User: The iron-sulfur cluster insertion protein ErpA, from an Actinomycetota bacterium, mixes charged and nonpolar side chains. How can a nanobody grip such a surface and repay the cost of displacing water?

Target sequence: MSETLTHTVDLTEVARDKVRALIEAEANEELRLRIEVKTGGCSGFIYQLFFDEELSESDAVRDFNGVQVVVDMKSVPYLDGASIDYEDTIQKQGFTIDNPNAQSTCACGDSFG

Starting nanobody: QVQLVESGGGLVQPRGSLRLSCAASGFTLSNVTISWYRQAPGKEREMVSTINWLLDEENYSDSVKGRFTISRDNAKNTVYLHMNSLKPEDTAVYYCNARLGSRYPWGQGTQVTVSS

A model of the two together, with the target as the first chain:
């Protein structure tokens, strides 16, 4: 009848707890964490991370104890083995993405000979 | 009600600068991703810049990278697009958009015209 597509993106406990707190603050239990990837840019990939209540039949979903992470089908292969973490330090308070597929020499200096 | 209002557009000479504003009402910008889009006559609406609150990151399309800067002022519930080194190709109606759940409120747009 229905099939739930899945993906391999992981969500650490710290990140999951932060997402849950943010969704509760919005008072909208239909929100899911969506990650999208575009190729290009200095680091090789450009990520978009946001809350979304829409779900398409082509979306892949993973559940982390009531927190769902959604990846569109086009982004899935670029995020294989990636992990979403949350950093709460003096230098940064925000989510981070550790993506082994993003290892590239394509930084801003890719044309230096 | 949920609303975005753009302002700051106008007529400017090539290589000039403008600052666009996107003021939000009815919701708080601190938990959403805000994007600037533009649409020239006869063309599709295209993404210009995005400020991603969750990643604490800013992104730009290749056509504006290095010339435009997006920023926000949470105290004023406003996002800005600082446009420098303007070209005739930047002539368009500029819109801001918020991604909040399934609803994407759009502003009415603000016209930017670059000509000499």
């Amino acid at each position: 009848m229905s099939e739930t597509l899945t993906h391999t993106v992981d969500l650490t406990e710290v990140a999951r707890d932060k997402v849950r707190a943010l969704i509760e603050a919005e008072a909208n239990e239909e929100l899911r964490l969506r990650i999208e990837v575009k190729t290009g840019g200095c680091s090789g990939f450009i990520y978009q991370l946001f809350f979304d209540e829409e779900l398409s039949e082509s979306d892949a979903v993973r559940d982390f104890n009531g927190v769902q992470v959604v990846v569109d089908m086009k982004s899935v292969p670029y995020l294989d083995g990636a992990s979403i973490d949350y950093e709460d330090t003096i230098q940064k308070q925000g989510f981070t993405i550790d993506n082994p597929n993003a290892q590239s020499t394509c930084a801003c200096g890719d044309s230096f000979g | 009600q949920v609303q975005l209002v753009e302002s700051g557009g106008g007529l400017v000479q090539p290589r000039g600068s403008l600052r666009l504003s996107c003021a939000a009402s009815g919701f708080t910008l601190s938990n959403v991703t805000i994007s600037w889009y533009r649409q020239a006559p006869g063309k599709e609406r295209e993404m210009v810049s995005t400020i991603n609150w969750l990643l604490d990151e800013e992104n730009y399309s290749d056509s504006v990278k290095g010339r435009f800067t997006i920023s926000r002022d949470n105290a004023k519930n406003t996002v800005y697009l600082h446009m420098n080194s303007l070209k005739p190709e930047d002539t368009a109606v500029y819109y801001c958009n918020a991604r909040l759940g399934s609803r994407y409120p759009w502003g009415q747009g603000t016209q930017v015209t670059v000509s000499s």

Model: It has to match both shape and charge, and the starting design has no reliable predicted placement. All structures and effects here are computed, with no experimental confirmation. Each step substitutes nanobody residues in the running best and is compared with it. Numbering is sequential along each chain.

User: Should N31Y/T50Y/N52W/S102Y be avoided?

Model: Yes, predicted binding drops. These aromatics span all three binding loops, CDR1 to CDR3, but the nanobody still finds no settled position, so contacts cannot explain the loss.

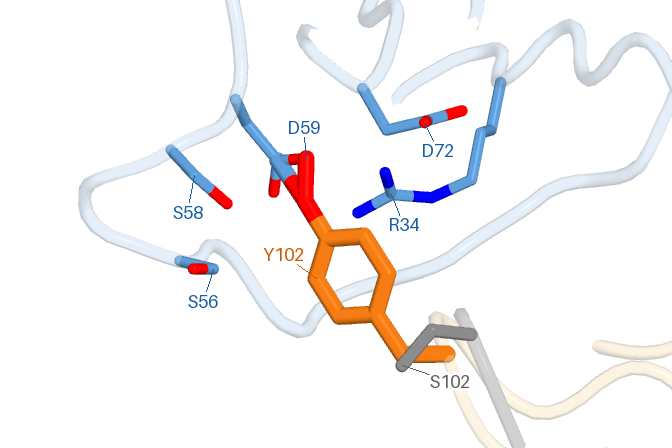
S102Y near target Arg34 and Asp59, with the old binder overlaid; old side chains are gray, new ones orange and target residues blue. These views use one predicted model apiece and draw its polar contacts as dashes; the text counts only contacts that most of the models share.

User: Which direction does affinity move with S102I/Y104K?

Model: Predicted affinity stays about put. In CDR3, Ile102 rests against target Glu53, and Lys104 forms salt bridges with target Asp52 and Glu54. Despite these complementary charges, the starting design remains the running best.

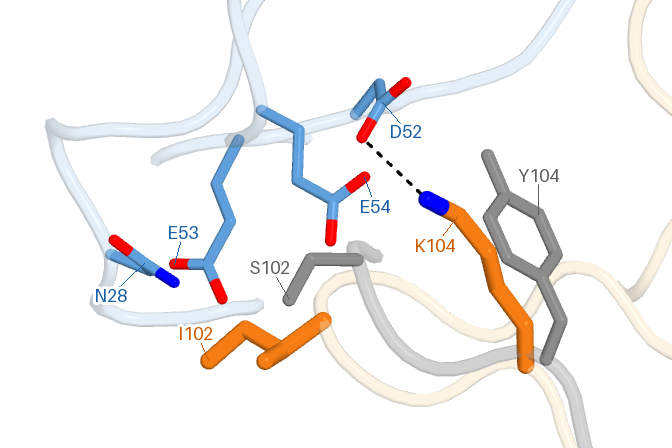
S102I/Y104K near target Asp52, Glu53 and Glu54, with the old binder overlaid.

User: Is binding worse or better with T33D/N52T?

Model: Neither, in the prediction. An acid in CDR1 and a threonine in CDR2 leave the placement uncertain, and both are set aside.

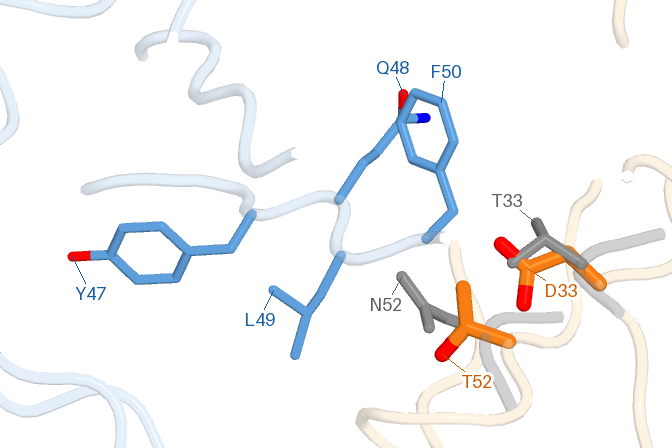
T33D/N52T beside target Tyr47 through Phe50.

User: Tag T50N/Y104H as better, worse or a tie.

Model: A predicted tie, so it is not kept. These polar replacements in CDR2 and CDR3 yield no dependable contacts to interpret.

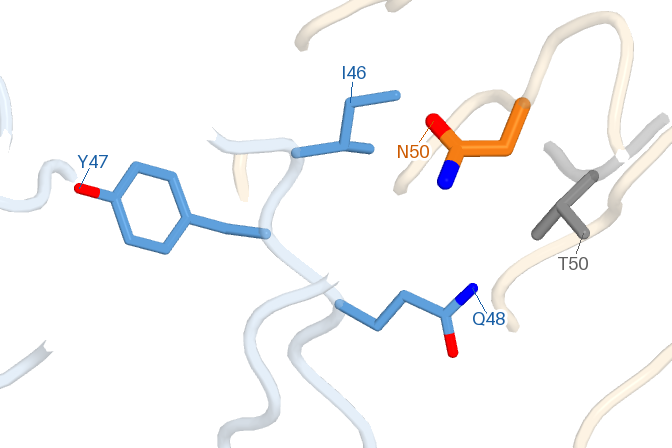
T50N near target Ile46, Tyr47 and Gln48.

User: How would G101S change engagement with the target?

Model: Modelled engagement is essentially unchanged. The added CDR3 side chain lies against target Glu53 without clear benefit, so Gly101 stays.

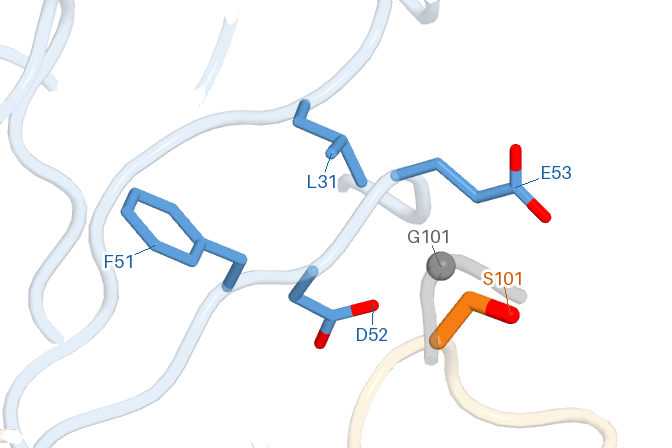
G101S near target Phe51, Asp52 and Glu53.

User: Tell me what N31K/T33D does to affinity.

Model: It raises predicted affinity and becomes the running best. The nanobody now has a defined placement: in CDR1, Lys31 pairs with Glu26 on a target helix, while Asp33 grazes the target strand from Gln48 to Phe50. The salt bridge may anchor the loop, though neither substitution appears alone.

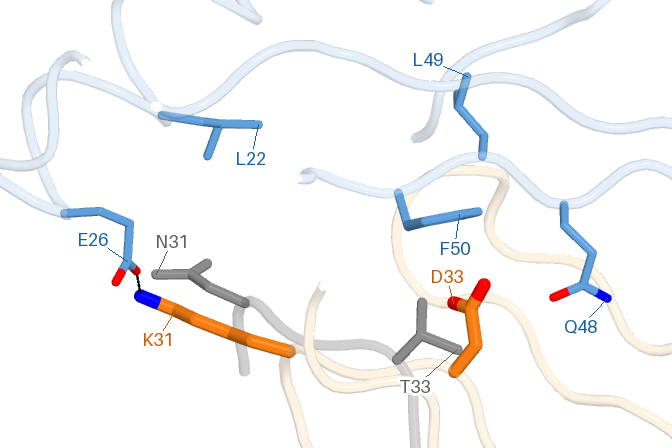
N31K/T33D with target Glu26 and Gln48 through Phe50.

User: Should L54R/L55R be avoided?

Model: Yes, predicted binding falls sharply, and the placement becomes unreliable. In CDR2, Leu54 nestles against target Leu49, Phe50, Phe51 and Phe95, with a backbone hydrogen bond to Phe95. Leu55 covers target Tyr47, Leu49, Phe95 and Ile97. Burying charged arginines on this nonpolar patch is probably too costly.

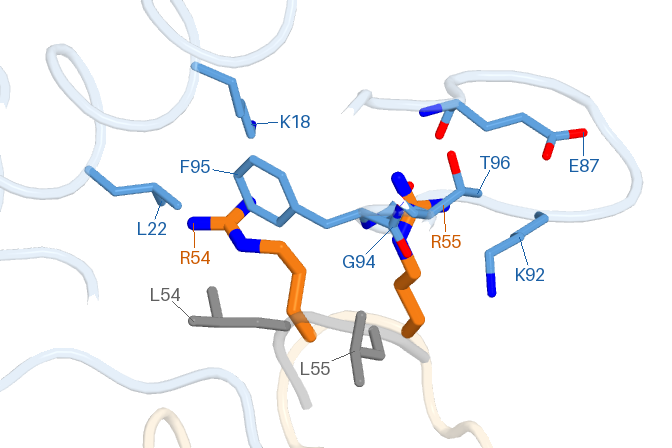
L54R/L55R near target Lys92 and Phe95, overlaid on the earlier placement.

User: Which way does affinity move with N52T/W53Y/L55M/D56N?

Model: Upward in the prediction, and all these CDR2 substitutions carry forward. Thr52 gives up asparagine's faint contacts, and Tyr53 replaces tryptophan against target Phe51. Met55 covers less than leucine did but keeps target Leu49 and a backbone hydrogen bond to target Lys92. Asn56 hydrogen-bonds to the backbone of target Gln93, which aspartate only brushed. That bond may help, but the credit cannot be divided. Nanobody Asp62 and Lys65 also let go of target Cys42 and Ser43.

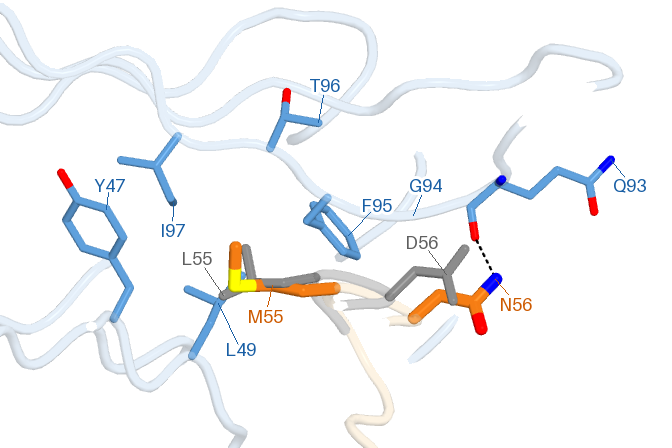
L55M and D56N near target Leu49, Gln93 and Phe95.

User: Is binding worse or better with Y53F/G101S?

Model: Worse, as modelled. Phe53 loses tyrosine's contact with target Phe51, while Ser101 gains a hydrogen bond to target Asp52. The nanobody shifts, widening Met55's nonpolar contacts but breaking Arg99's hydrogen bond to target Gln48. The losses apparently outweigh the gains.

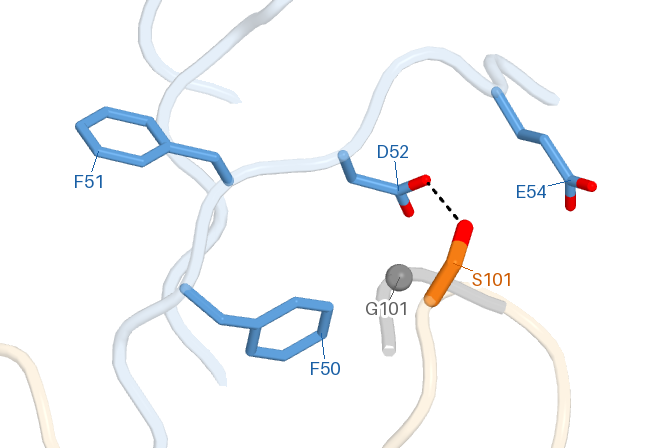
G101S near target Phe50, Phe51 and Asp52.

User: How would you tag R99Y/G101M?

Model: Much worse in the prediction, with no trustworthy placement. In CDR3, Arg99 pairs with target Glu36, hydrogen-bonds to target Gln48 and lies on target Phe50. Tyrosine cannot supply that charge, and methionine may crowd the spot where Gly101 skims the target strand.

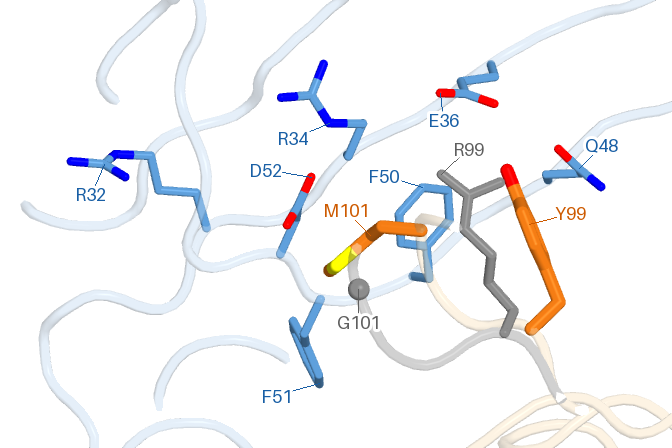
R99Y/G101M near target Glu36, Gln48 and Phe50, overlaid on the earlier placement.

User: How would K31P/D33E/M55L/E57D change engagement?

Model: It greatly weakens modelled engagement and unsettles the placement. Pro31 cannot keep lysine's salt bridge to target Glu26, Glu33 lengthens a side chain near target Leu49, and Asp57 shortens the CDR2 acid paired with target Lys92. Leucine has already fitted at 55, making proline a likelier suspect, though none is isolated.

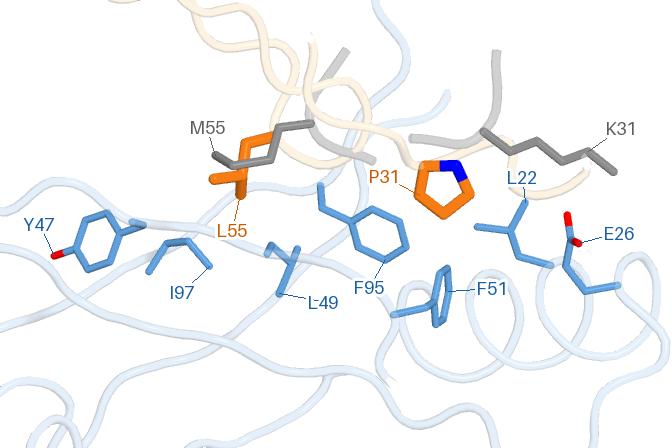
M55L and K31P near target Glu26, Leu49 and Phe95.

User: What does Y104E do to affinity?

Model: It raises predicted affinity and joins the running best. Tyr104 has no lasting target contact, whereas glutamate forms a salt bridge with target Lys38. Met55 also reaches target Ile97. Giving an idle CDR3 position a charge partner plausibly explains the gain; the earlier lysine and histidine could not pair with Lys38.

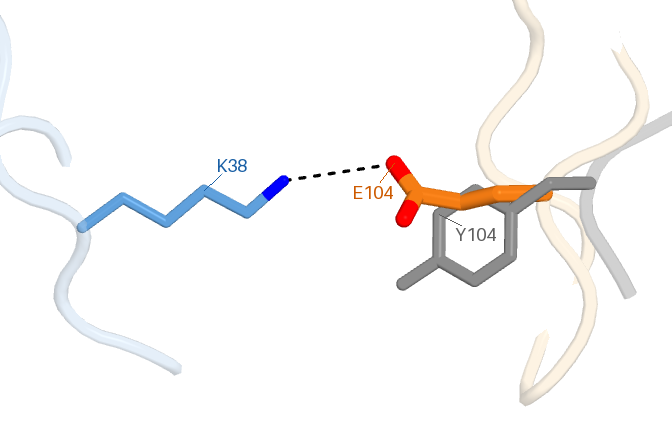
Y104E with target Lys38.

User: Should Y53R be avoided?

Model: Yes, predicted binding declines. Tyr53 lightly touches target Leu22 and Phe51. Arginine instead pairs with target Glu26, and nanobody Lys31 loses its bridge to that acid. The two cations seem to compete for one partner.

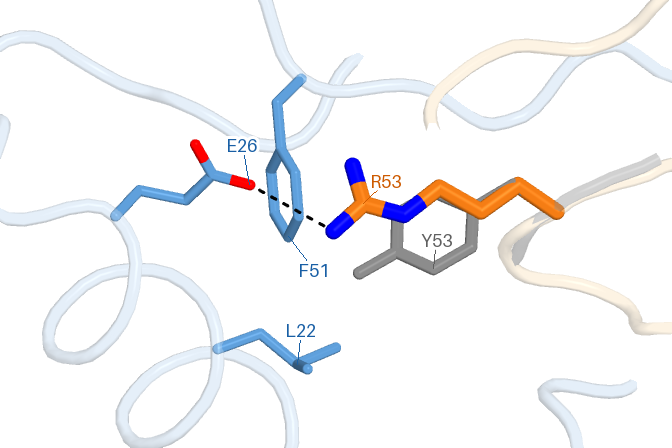
Y53R with target Leu22, Glu26 and Phe51.

User: Which direction does affinity move with R99Y alone?

Model: Steeply downward in the prediction. Tyrosine rests on target Gln48 but loses arginine's hydrogen bond to it and the contact with target Phe50. Nanobody Ser102 also leaves target Glu54. Arginine's reach and hydrogen bonding appear to outweigh its unfavorable closeness to target Lys38, and this substitution could account for the R99Y/G101M loss.

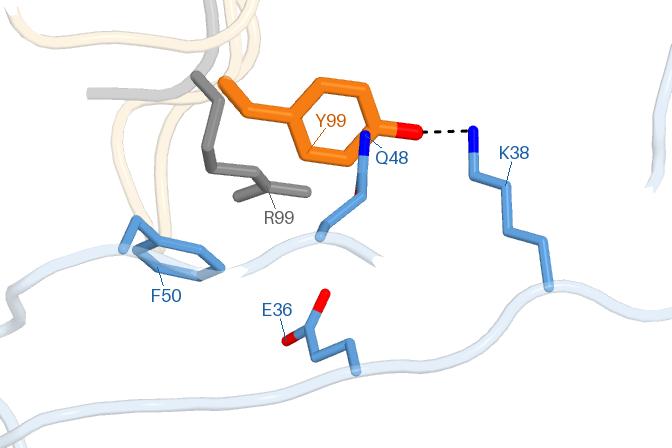
R99Y with target Glu36, Lys38, Gln48 and Phe50.

User: Is binding worse or better with Y53G/S102D?

Model: Far worse, as computed, with no settled placement. Glycine removes the ring near target Phe51. Ser102 has a backbone hydrogen bond to target Asp52 and rests on target Glu54, so an aspartate there probably meets repulsion. Either substitution could be responsible.

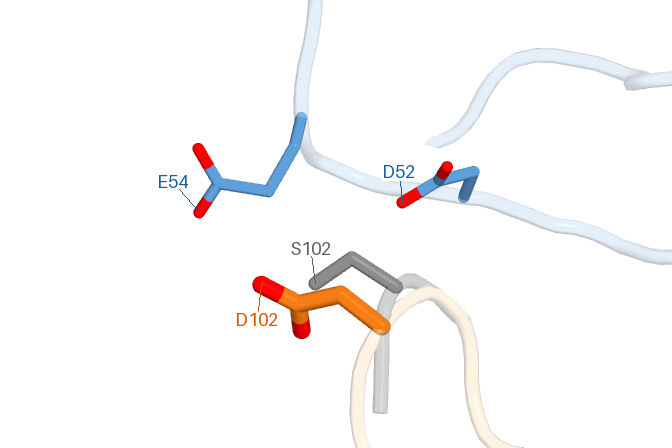
S102D with target Asp52 and Glu54.

User: And the tag for K31R/L54Y/G101P/S102T?

Model: Much worse in the prediction, and the placement is lost. Arg31 keeps the charge facing target Glu26, but Tyr54 may be too bulky for leucine's seat by target Phe95. Pro101 and Thr102 may distort CDR3 beside target Asp52. Their effects cannot be separated.

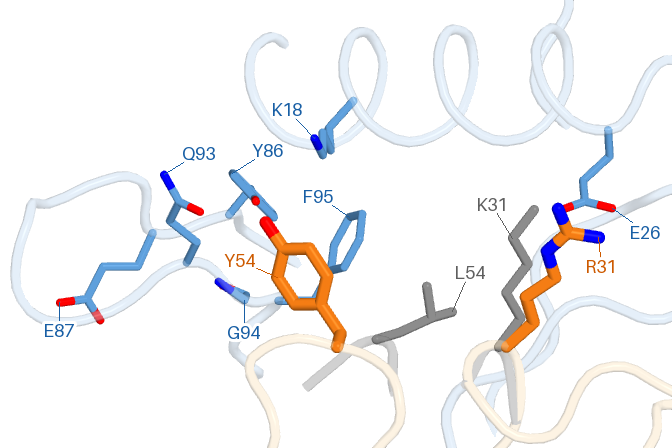
L54Y and K31R near target Glu26 and Phe95, overlaid on the earlier placement.

User: How would L29V/E57T change engagement?

Model: It strengthens modelled engagement, and both are kept. Position 29 in CDR1 makes no steady target contact either way. Thr57 trades glutamate's salt bridge with target Lys92 for a hydrogen bond and packing with target Asp110. Met55 also reaches that aspartate, Asp33 hydrogen-bonds to target Gln48, and Tyr53 settles on target Phe51. A neutral hydroxyl likely suits Asp110 better than another acid, though Val29 may contribute indirectly.

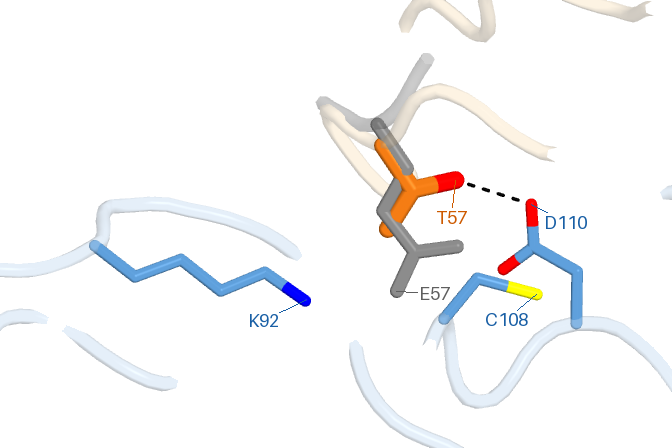
E57T with target Lys92, Cys108 and Asp110.

User: Which design is best overall?

Model: This last one, with a confidently modelled interface and far better predicted binding than the start. It carries L29V/N31K/T33D/N52T/W53Y/L55M/D56N/E57T/Y104E.

Final nanobody: QVQLVESGGGLVQPRGSLRLSCAASGFTVSKVDISWYRQAPGKEREMVSTITYLMNTENYSDSVKGRFTISRDNAKNTVYLHMNSLKPEDTAVYYCNARLGSREPWGQGTQVTVSS

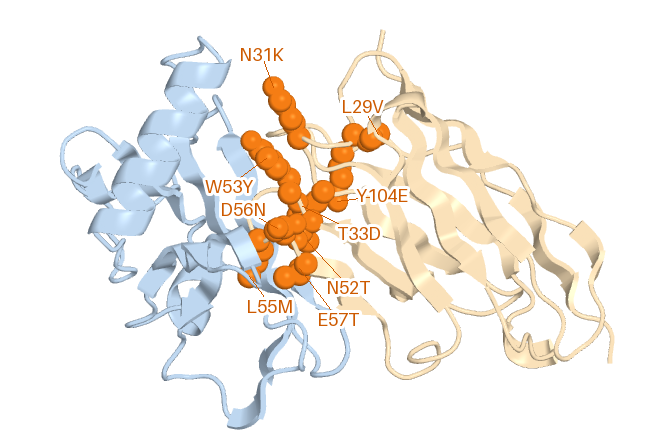
The final complex, with the target pale blue, the nanobody pale orange and substituted side chains as orange spheres.

User: What does this target want from a binder?

Model: The predictions favor a nonpolar CDR2 core, with Leu54, Met55 and the Tyr53 ring on the target patch formed by Leu49, Phe50, Phe51, Phe95 and Ile97. Around it they favor matched charges: Lys31 for target Glu26, Glu104 for target Lys38, and Arg99 for target Glu36, with its reach to Gln48 and Phe50. Short polar side chains complete the rim, with Asp33 at target Gln48, Asn56 at target Gln93, Thr57 at target Asp110 and Ser102 beside target Asp52.

They disfavor tyrosine at 99 and a competing cation at 53. Combined substitutions also caution against charge or extra bulk in the 54–55 core, proline at 31, bulky or rigid residues at 101 and an acid at 102. A new salt bridge seems most useful when it leaves existing ones intact.